Designing a nanobody against a DUF3168 domain-containing protein

The target is a DUF3168 domain-containing protein from Acinetobacter: MSYLPIYKTLKQSPAVVAILGAEPRVYEDIAPVGATVPYVVWQDLGGKSLNYVDNMPADNDDVMYQLKVYDTNAERASEVRSVVRKALELYCYILNPRISGVDPPTKQYFRGFDASWIHEA

The starting nanobody, numbered sequentially along its chain, is: QVQLVESGGGLVQAGGSLRLSCAASGSISRFYVEGWYRQAPGKQRELVAAILSKGSTFYADSVKGRFTLSRDNAKNTVYLQMNSLKPEDTAVYYCNVASDDDYWGQGTQVTVSS

Predicted starting complex, target first:
Amino acid sequence: MSYLPIYKTLKQSPAVVAILGAEPRVYEDIAPVGATVPYVVWQDLGGKSLNYVDNMPADNDDVMYQLKVYDTNAERASEVRSVVRKALELYCYILNPRISGVDPPTKQYFRGFDASWIHEA
Amino acid sequence: QVQLVESGGGLVQAGGSLRLSCAASGSISRFYVEGWYRQAPGKQRELVAAILSKGSTFYADSVKGRFTLSRDNAKNTVYLQMNSLKPEDTAVYYCNVASDDDYWGQGTQVTVSS
């Protein structure tokens, strides 16, 4: 089902490892309680949305995901998002390039994107 | 290729200061991380400080408030200002540029005496 190699691909990026650690702080679905900022959470979106499909080539893959960088500093979260996106650039078709907000319970900023995973690469 | 030229290491008494420099030459991609790692004898290499292309910084807990990382974009040079040095800061310090490729300097020795 969720066979997306997000963790493995990000672990291969020296820039990601420099920021998020050698066993990078990249989590599927939920981060551990008290995770050190910055960290990444991603989730498989499962299906396709017509809103996202309007921006995709006809032969693009159907596997979509959302990725968010969490941090207590908003600008740093945005910069880490750019590093993560660059690390995925060969395997990533952007659907929504800017997701931003604050998680009310933790008061952490998040910066993210929606993308489709490209299997042909 | 990217070439890294390090300078500024040496011997200093505890409480003193040093400034490390790392000049990068060649083409660097638009999304990269530059910074400093250190490795003491018998220990694993650890991140000391890193700076992102738009200026955001990260510091190891052991150096926060004492070390400052900055970049001069015109000179493509990263500086590590090390204040209030302690004997436990003694290590070989390595400059690193990380993007798609991983570039390391040769390392410079910092020794902090009592």

All structures and binding effects here are predicted by computation, and none is measured.

1. What happens when the nanobody takes S29G, S56R and F58K together? Prediction: very harmful, with no reliable binding pose. In the starting design, binder S56 hydrogen-bonds to target E79, binder F58 rests against target I19, P38, R76 and V80, and binder S29 only grazes target K86. Two new positive charges near target R76 may be repelled, although the edits cannot be judged separately. The starting sequence remains the working design.

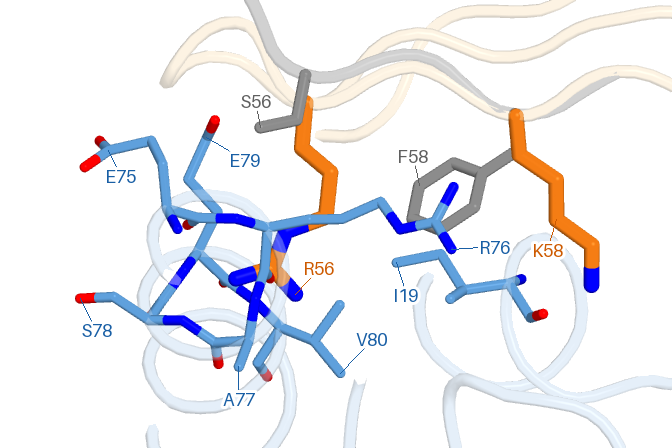
F58K and S56R are overlaid on the earlier pose near target I19, R76, E79 and V80, with old side chains gray, new ones orange and target residues blue. The close-ups each come from a single predicted structure, whose polar contacts are dashed; the text follows the consensus of the predictions, so the two can differ.

2. How does the binder fare with F31I and D102A? Prediction: binding weakens greatly. The edits remove the binder's aromatic ring from beside target S82 and K86, and trim the polar side chain that meets target P14. No convincing complex emerges, and this pair alone cannot tell us which loss matters. Neither edit is kept.

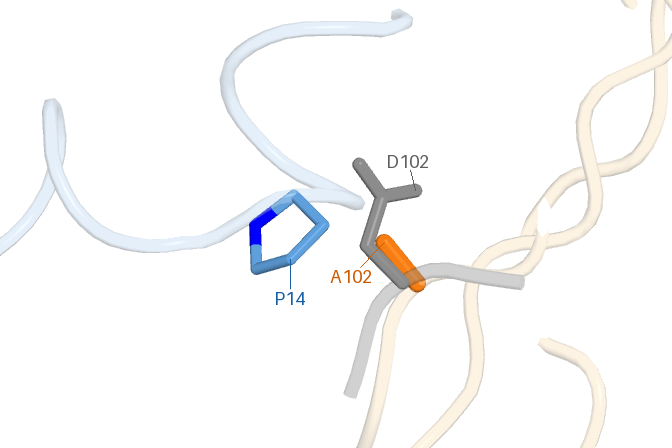
D102A is shown beside target P14.

3. What about F31I by itself? Prediction: helpful. Binder I31 makes no lasting contact, but binder Y32 now meets target S82, and binder Y37 lies against target P14 and hydrogen-bonds to its backbone. Meanwhile, binder V33 loses target A18 and I19, and binder S56 loses its backbone hydrogen bond to target E79. This exchange does not clearly explain the gain. The result does single out D102A as the damaging half of the previous pair. F31I enters the working design.

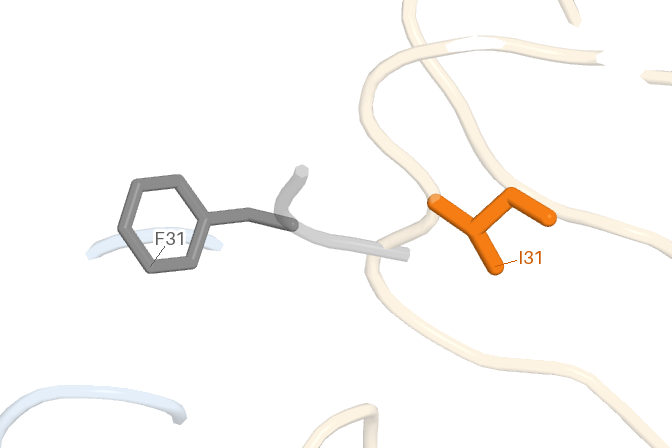
F31I is shown with the old binder overlaid on the variant's pose and no target residue near enough to draw.

4. What do L52K and K54N do in the CDR2 loop? Prediction: they are very harmful, leaving the binder's placement uncertain. Binder L52 normally sits against target I19 and E79, while binder K54 touches target E75 and E79 and bonds to the latter through its backbone. A charged lysine plausibly suits the hydrophobic target I19 poorly, though the asparagine may contribute. The working design is unchanged.

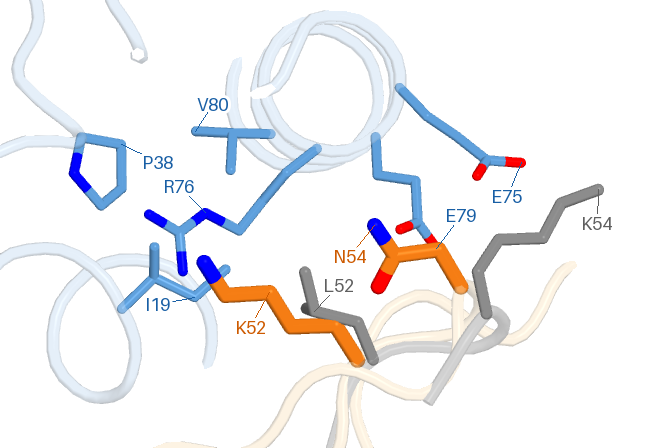
L52K and K54N are placed on the earlier pose near target I19, E75 and E79.

5. Suppose the edits are K54G, F58H and S99D: what follows? Prediction: binding strengthens. Binder G54 keeps the backbone hydrogen bond to target E79, which requires no side chain. Binder H58 retains target I19 but lets go of P38. Binder S99 only brushes target K86, whereas D99 forms a backbone-to-backbone hydrogen bond with target A15. The pose shifts, seating binder I31 against target S82, V83 and K86 as the contacts of binder Y32 and Y37 disappear. That reseating may explain the gain, but no single edit can claim it. All three carry forward.

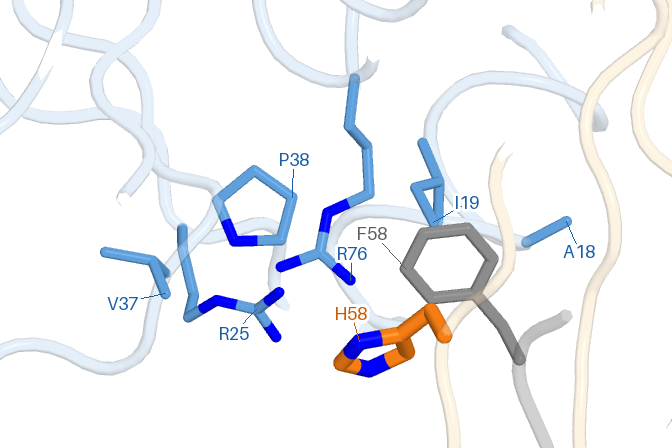
F58H appears among target A18, I19, R25, V37, P38 and R76.

6. What is the effect of G54K with D102N? Prediction: harmless, with binding about the same. Binder K54 preserves the backbone bond to target E79 and also leans on that residue, and binder S53 adds another backbone bond to it. Binder N102 meets target P14 as aspartate does, suggesting that a negative charge is dispensable there. The added contacts bring no clear benefit, and the working design stays as it is.

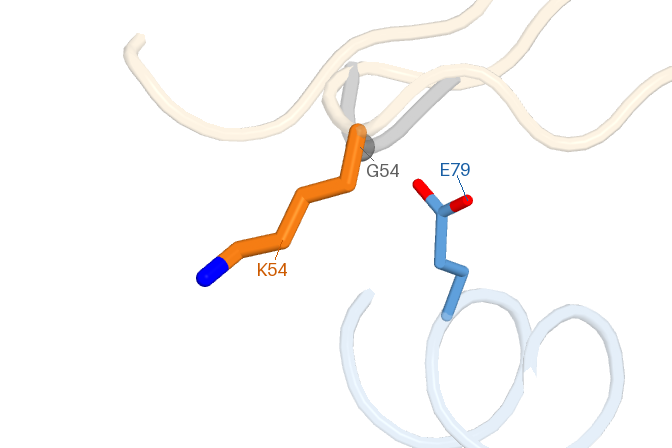
G54K is drawn next to target E79.

7. Where do S56N, H58T and A98D lead? Prediction: to much weaker binding, without a dependable pose. The edits enlarge the binder serine that bonds to target E79, remove the ring beside target I19, and put a charge where binder A98 meets the nonpolar target P14. Any of these could spoil the fit, and none is retained.

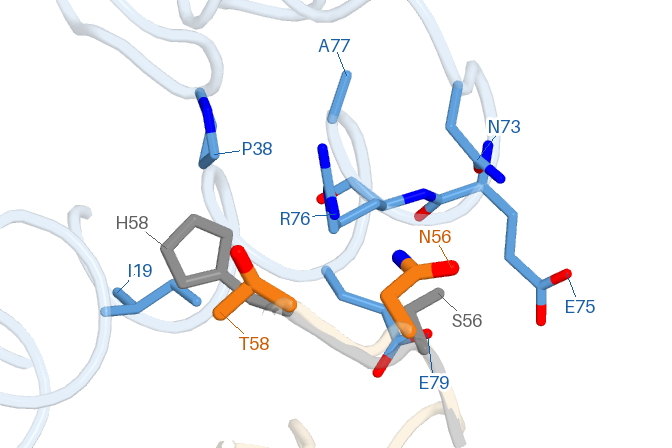
H58T and S56N are overlaid on the earlier pose near target I19, P38, R76 and E79.

8. How does the single edit G55L affect binding? Prediction: it is very harmful, and no credible binding arrangement remains. Binder G55 hydrogen-bonds through its backbone to target E79. Glycine takes little room and permits backbone angles that other residues resist, so leucine probably crowds the site or distorts the turn. The working design keeps its glycine.

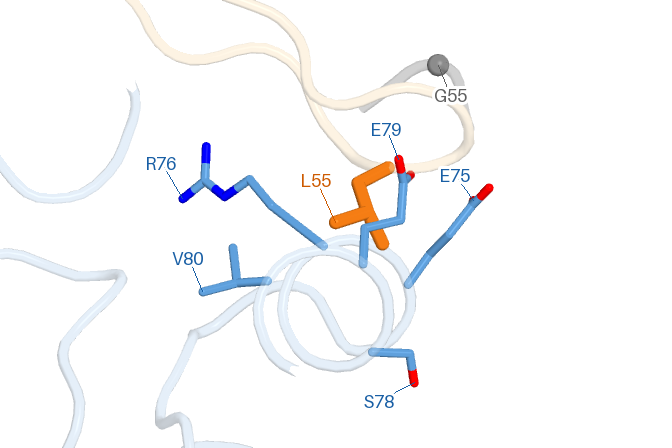
G55L is set on the earlier pose beside target E75, R76, S78, E79 and V80.

9. And D101T, in the CDR3 loop? Prediction: harmless, with no real change in binding. Both aspartate and threonine at this binder position only skim target P14, which may be why losing the charge matters so little. The edit is not carried forward.

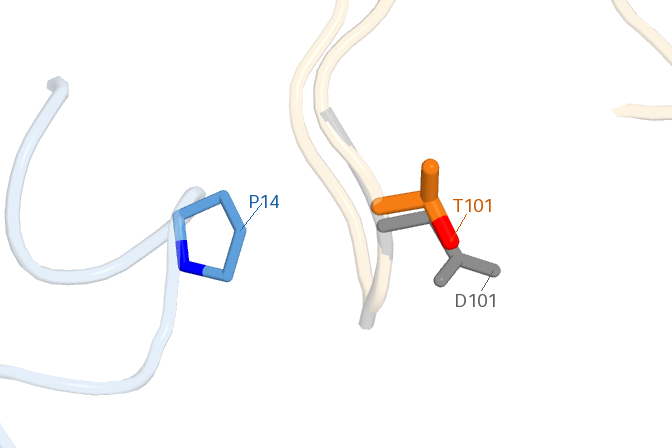
D101T is shown with target P14.

10. What comes of pairing S53R with A98I? Prediction: binding weakens sharply, and the variant has no well-defined pose. In the working design, binder S53 has only a glancing contact with target E79, and binder A98 sits against target P14. Arginine might seem a natural partner for glutamate, but both edits add bulk, and either could exceed the available space. Both are dropped.

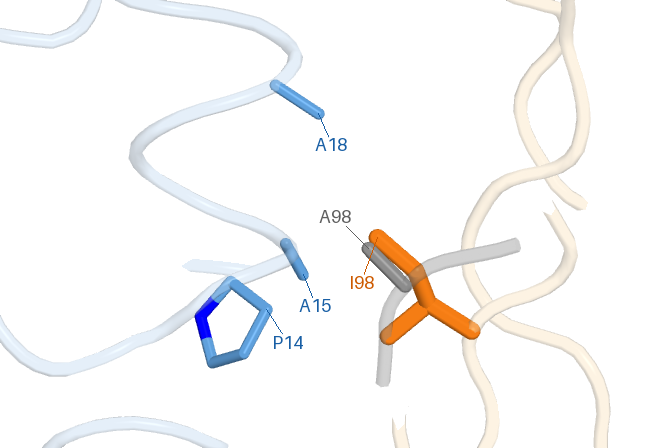
A98I appears beside target P14, A15 and A18.

11. How do G54E and D102M play out? Prediction: very harmful, with the complex left unresolved. Binder G54 bonds to target E79, so a glutamate there may bring like charges together. Methionine replaces the short, polar binder residue at target P14 with a longer, hydrophobic one. Either or both may be responsible, and the working design stands.

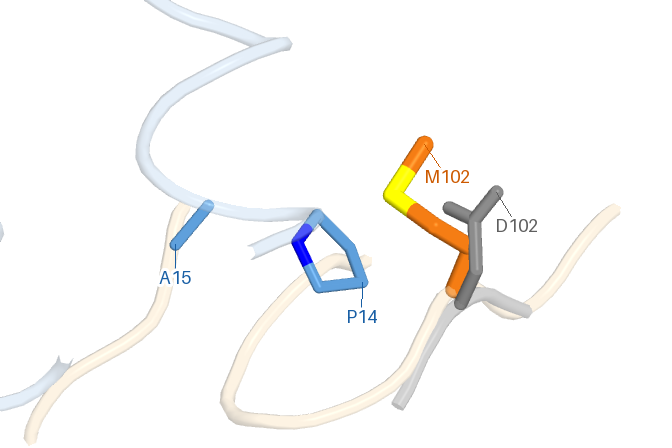
D102M is overlaid on the earlier pose near target P14 and A15.

12. What if two leucines come in, as S53L and D99L? Prediction: binding is far weaker, and no trustworthy pose appears. Binder S53 lies at the edge of target E79, and binder D99 bonds backbone to backbone with target A15. Leucine could in principle make that bond too, so the contacts do not readily explain the loss. The variant is set aside.

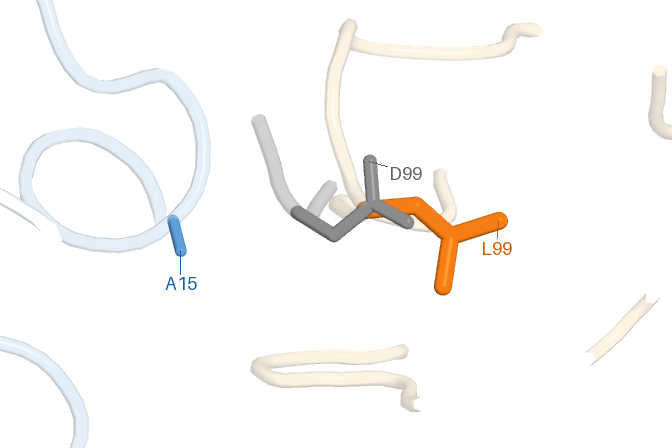
D99L is placed on the earlier pose next to target A15.

13. What should we expect from I31Y, T57E and H58W? Prediction: a very harmful combination, with no settled placement on the target. Binder I31 fits against target S82, V83 and K86, and binder H58 against target I19, so larger aromatic groups may crowd those spots. Binder T57 bonds to target R76 through its backbone, which is no guarantee that a glutamate side chain could form a salt bridge. None of the edits is adopted.

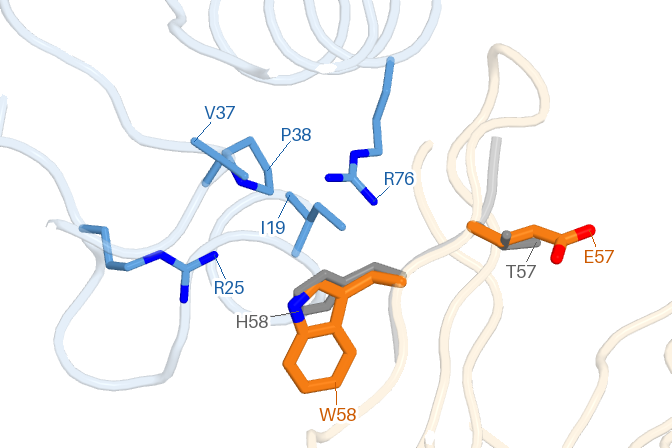
H58W and T57E are overlaid on the earlier pose among target I19, R25, V37, P38 and R76.

14. How does the binder respond to V33L and S56Y? Prediction: binding weakens greatly, and the pose becomes uncertain. Binder V33 nestles against target A15 and A18, where leucine may be too long. Tyrosine keeps a hydroxyl at binder position 56 but holds it much farther from the backbone, probably out of position for target E79. The working design takes neither edit.

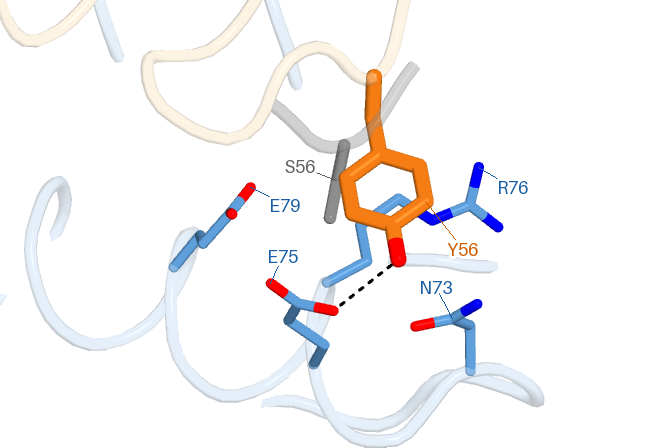
S56Y is drawn with target N73, E75, R76 and E79.

15. What results from L52S with S56I? Prediction: the pair is very harmful and yields no reliable complex. Binder L52 lies against target I19, E79 and V80, a surface that serine can hardly cover. Isoleucine at binder position 56 has no hydroxyl to offer target E79. Both losses are plausible causes, and the edits are discarded.

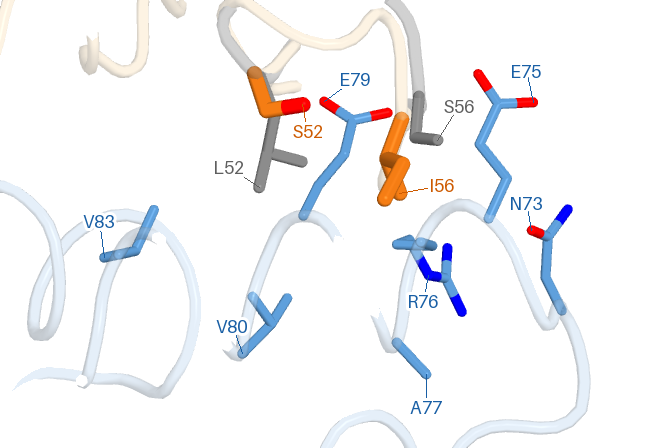
S56I and L52S are set on the earlier pose near target R76, E79, V80 and V83.

16. What happens with E34M and D102S? Prediction: binding strengthens. Binder position 34 has no persistent target contact as either glutamate or methionine, and binder S102 touches target P14 just as aspartate does. The contacts therefore leave the gain unexplained. Shedding negative charge or changing the nanobody's own packing might help, but the two edits cannot be separated. Both join the working design.

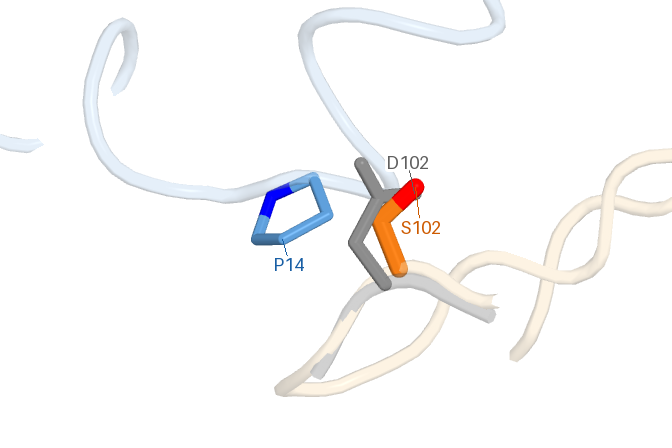
D102S is shown beside target P14.

The best design overall carries F31I, E34M, K54G, F58H, S99D and D102S. It is predicted to bind far better than the start, and its interface is modelled with confidence: QVQLVESGGGLVQAGGSLRLSCAASGSISRIYVMGWYRQAPGKQRELVAAILSGGSTHYADSVKGRFTLSRDNAKNTVYLQMNSLKPEDTAVYYCNVADDDSYWGQGTQVTVSS

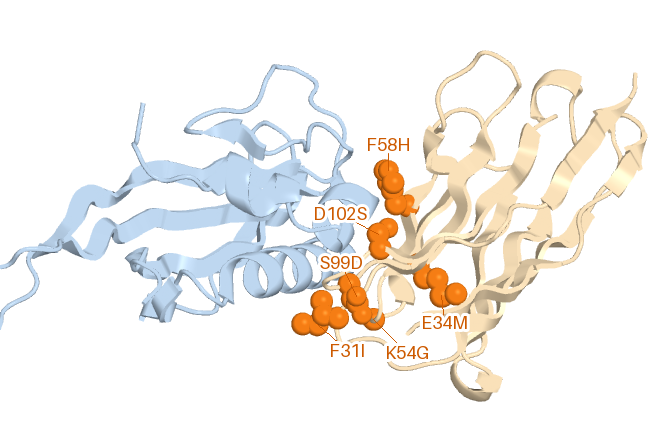
The whole final complex shows the target in pale blue, the binder in pale orange and the side chains that differ from the start as orange spheres.

So what does this target want from a binder? The predictions favor a compact CDR2 turn, in which the backbones of binder G54, G55 and S56 and the serine hydroxyl bond to target E79, while the backbone of binder T57 bonds to target R76. The evidence for G55 is the most direct. Every replacement of binder S56 also fares badly, though always alongside other edits, whereas binder position 54 accepts glycine or lysine.

Around that turn, the predictions favor moderately sized side chains that cover the target's helices: binder I31 at target V83, binder V33 at target A15 and A18, binder L52 at target I19 and V80, and a histidine or phenylalanine ring at binder position 58 beside target I19. In CDR3, binder D99 bonds to the backbone of target A15, and binder D100, never edited, forms a salt bridge with target K86. Beside target P14, the favored binder residues are a small A98 and a short, polar serine, aspartate or asparagine at position 102.

The predictions argue most clearly against leucine at binder position 55 and alanine at 102. More tentatively, because those edits come in groups, they discourage bulkier side chains at binder positions 33, 53, 56 and 98, lysine at 52 or 58, and glutamate at 54 beside target E79.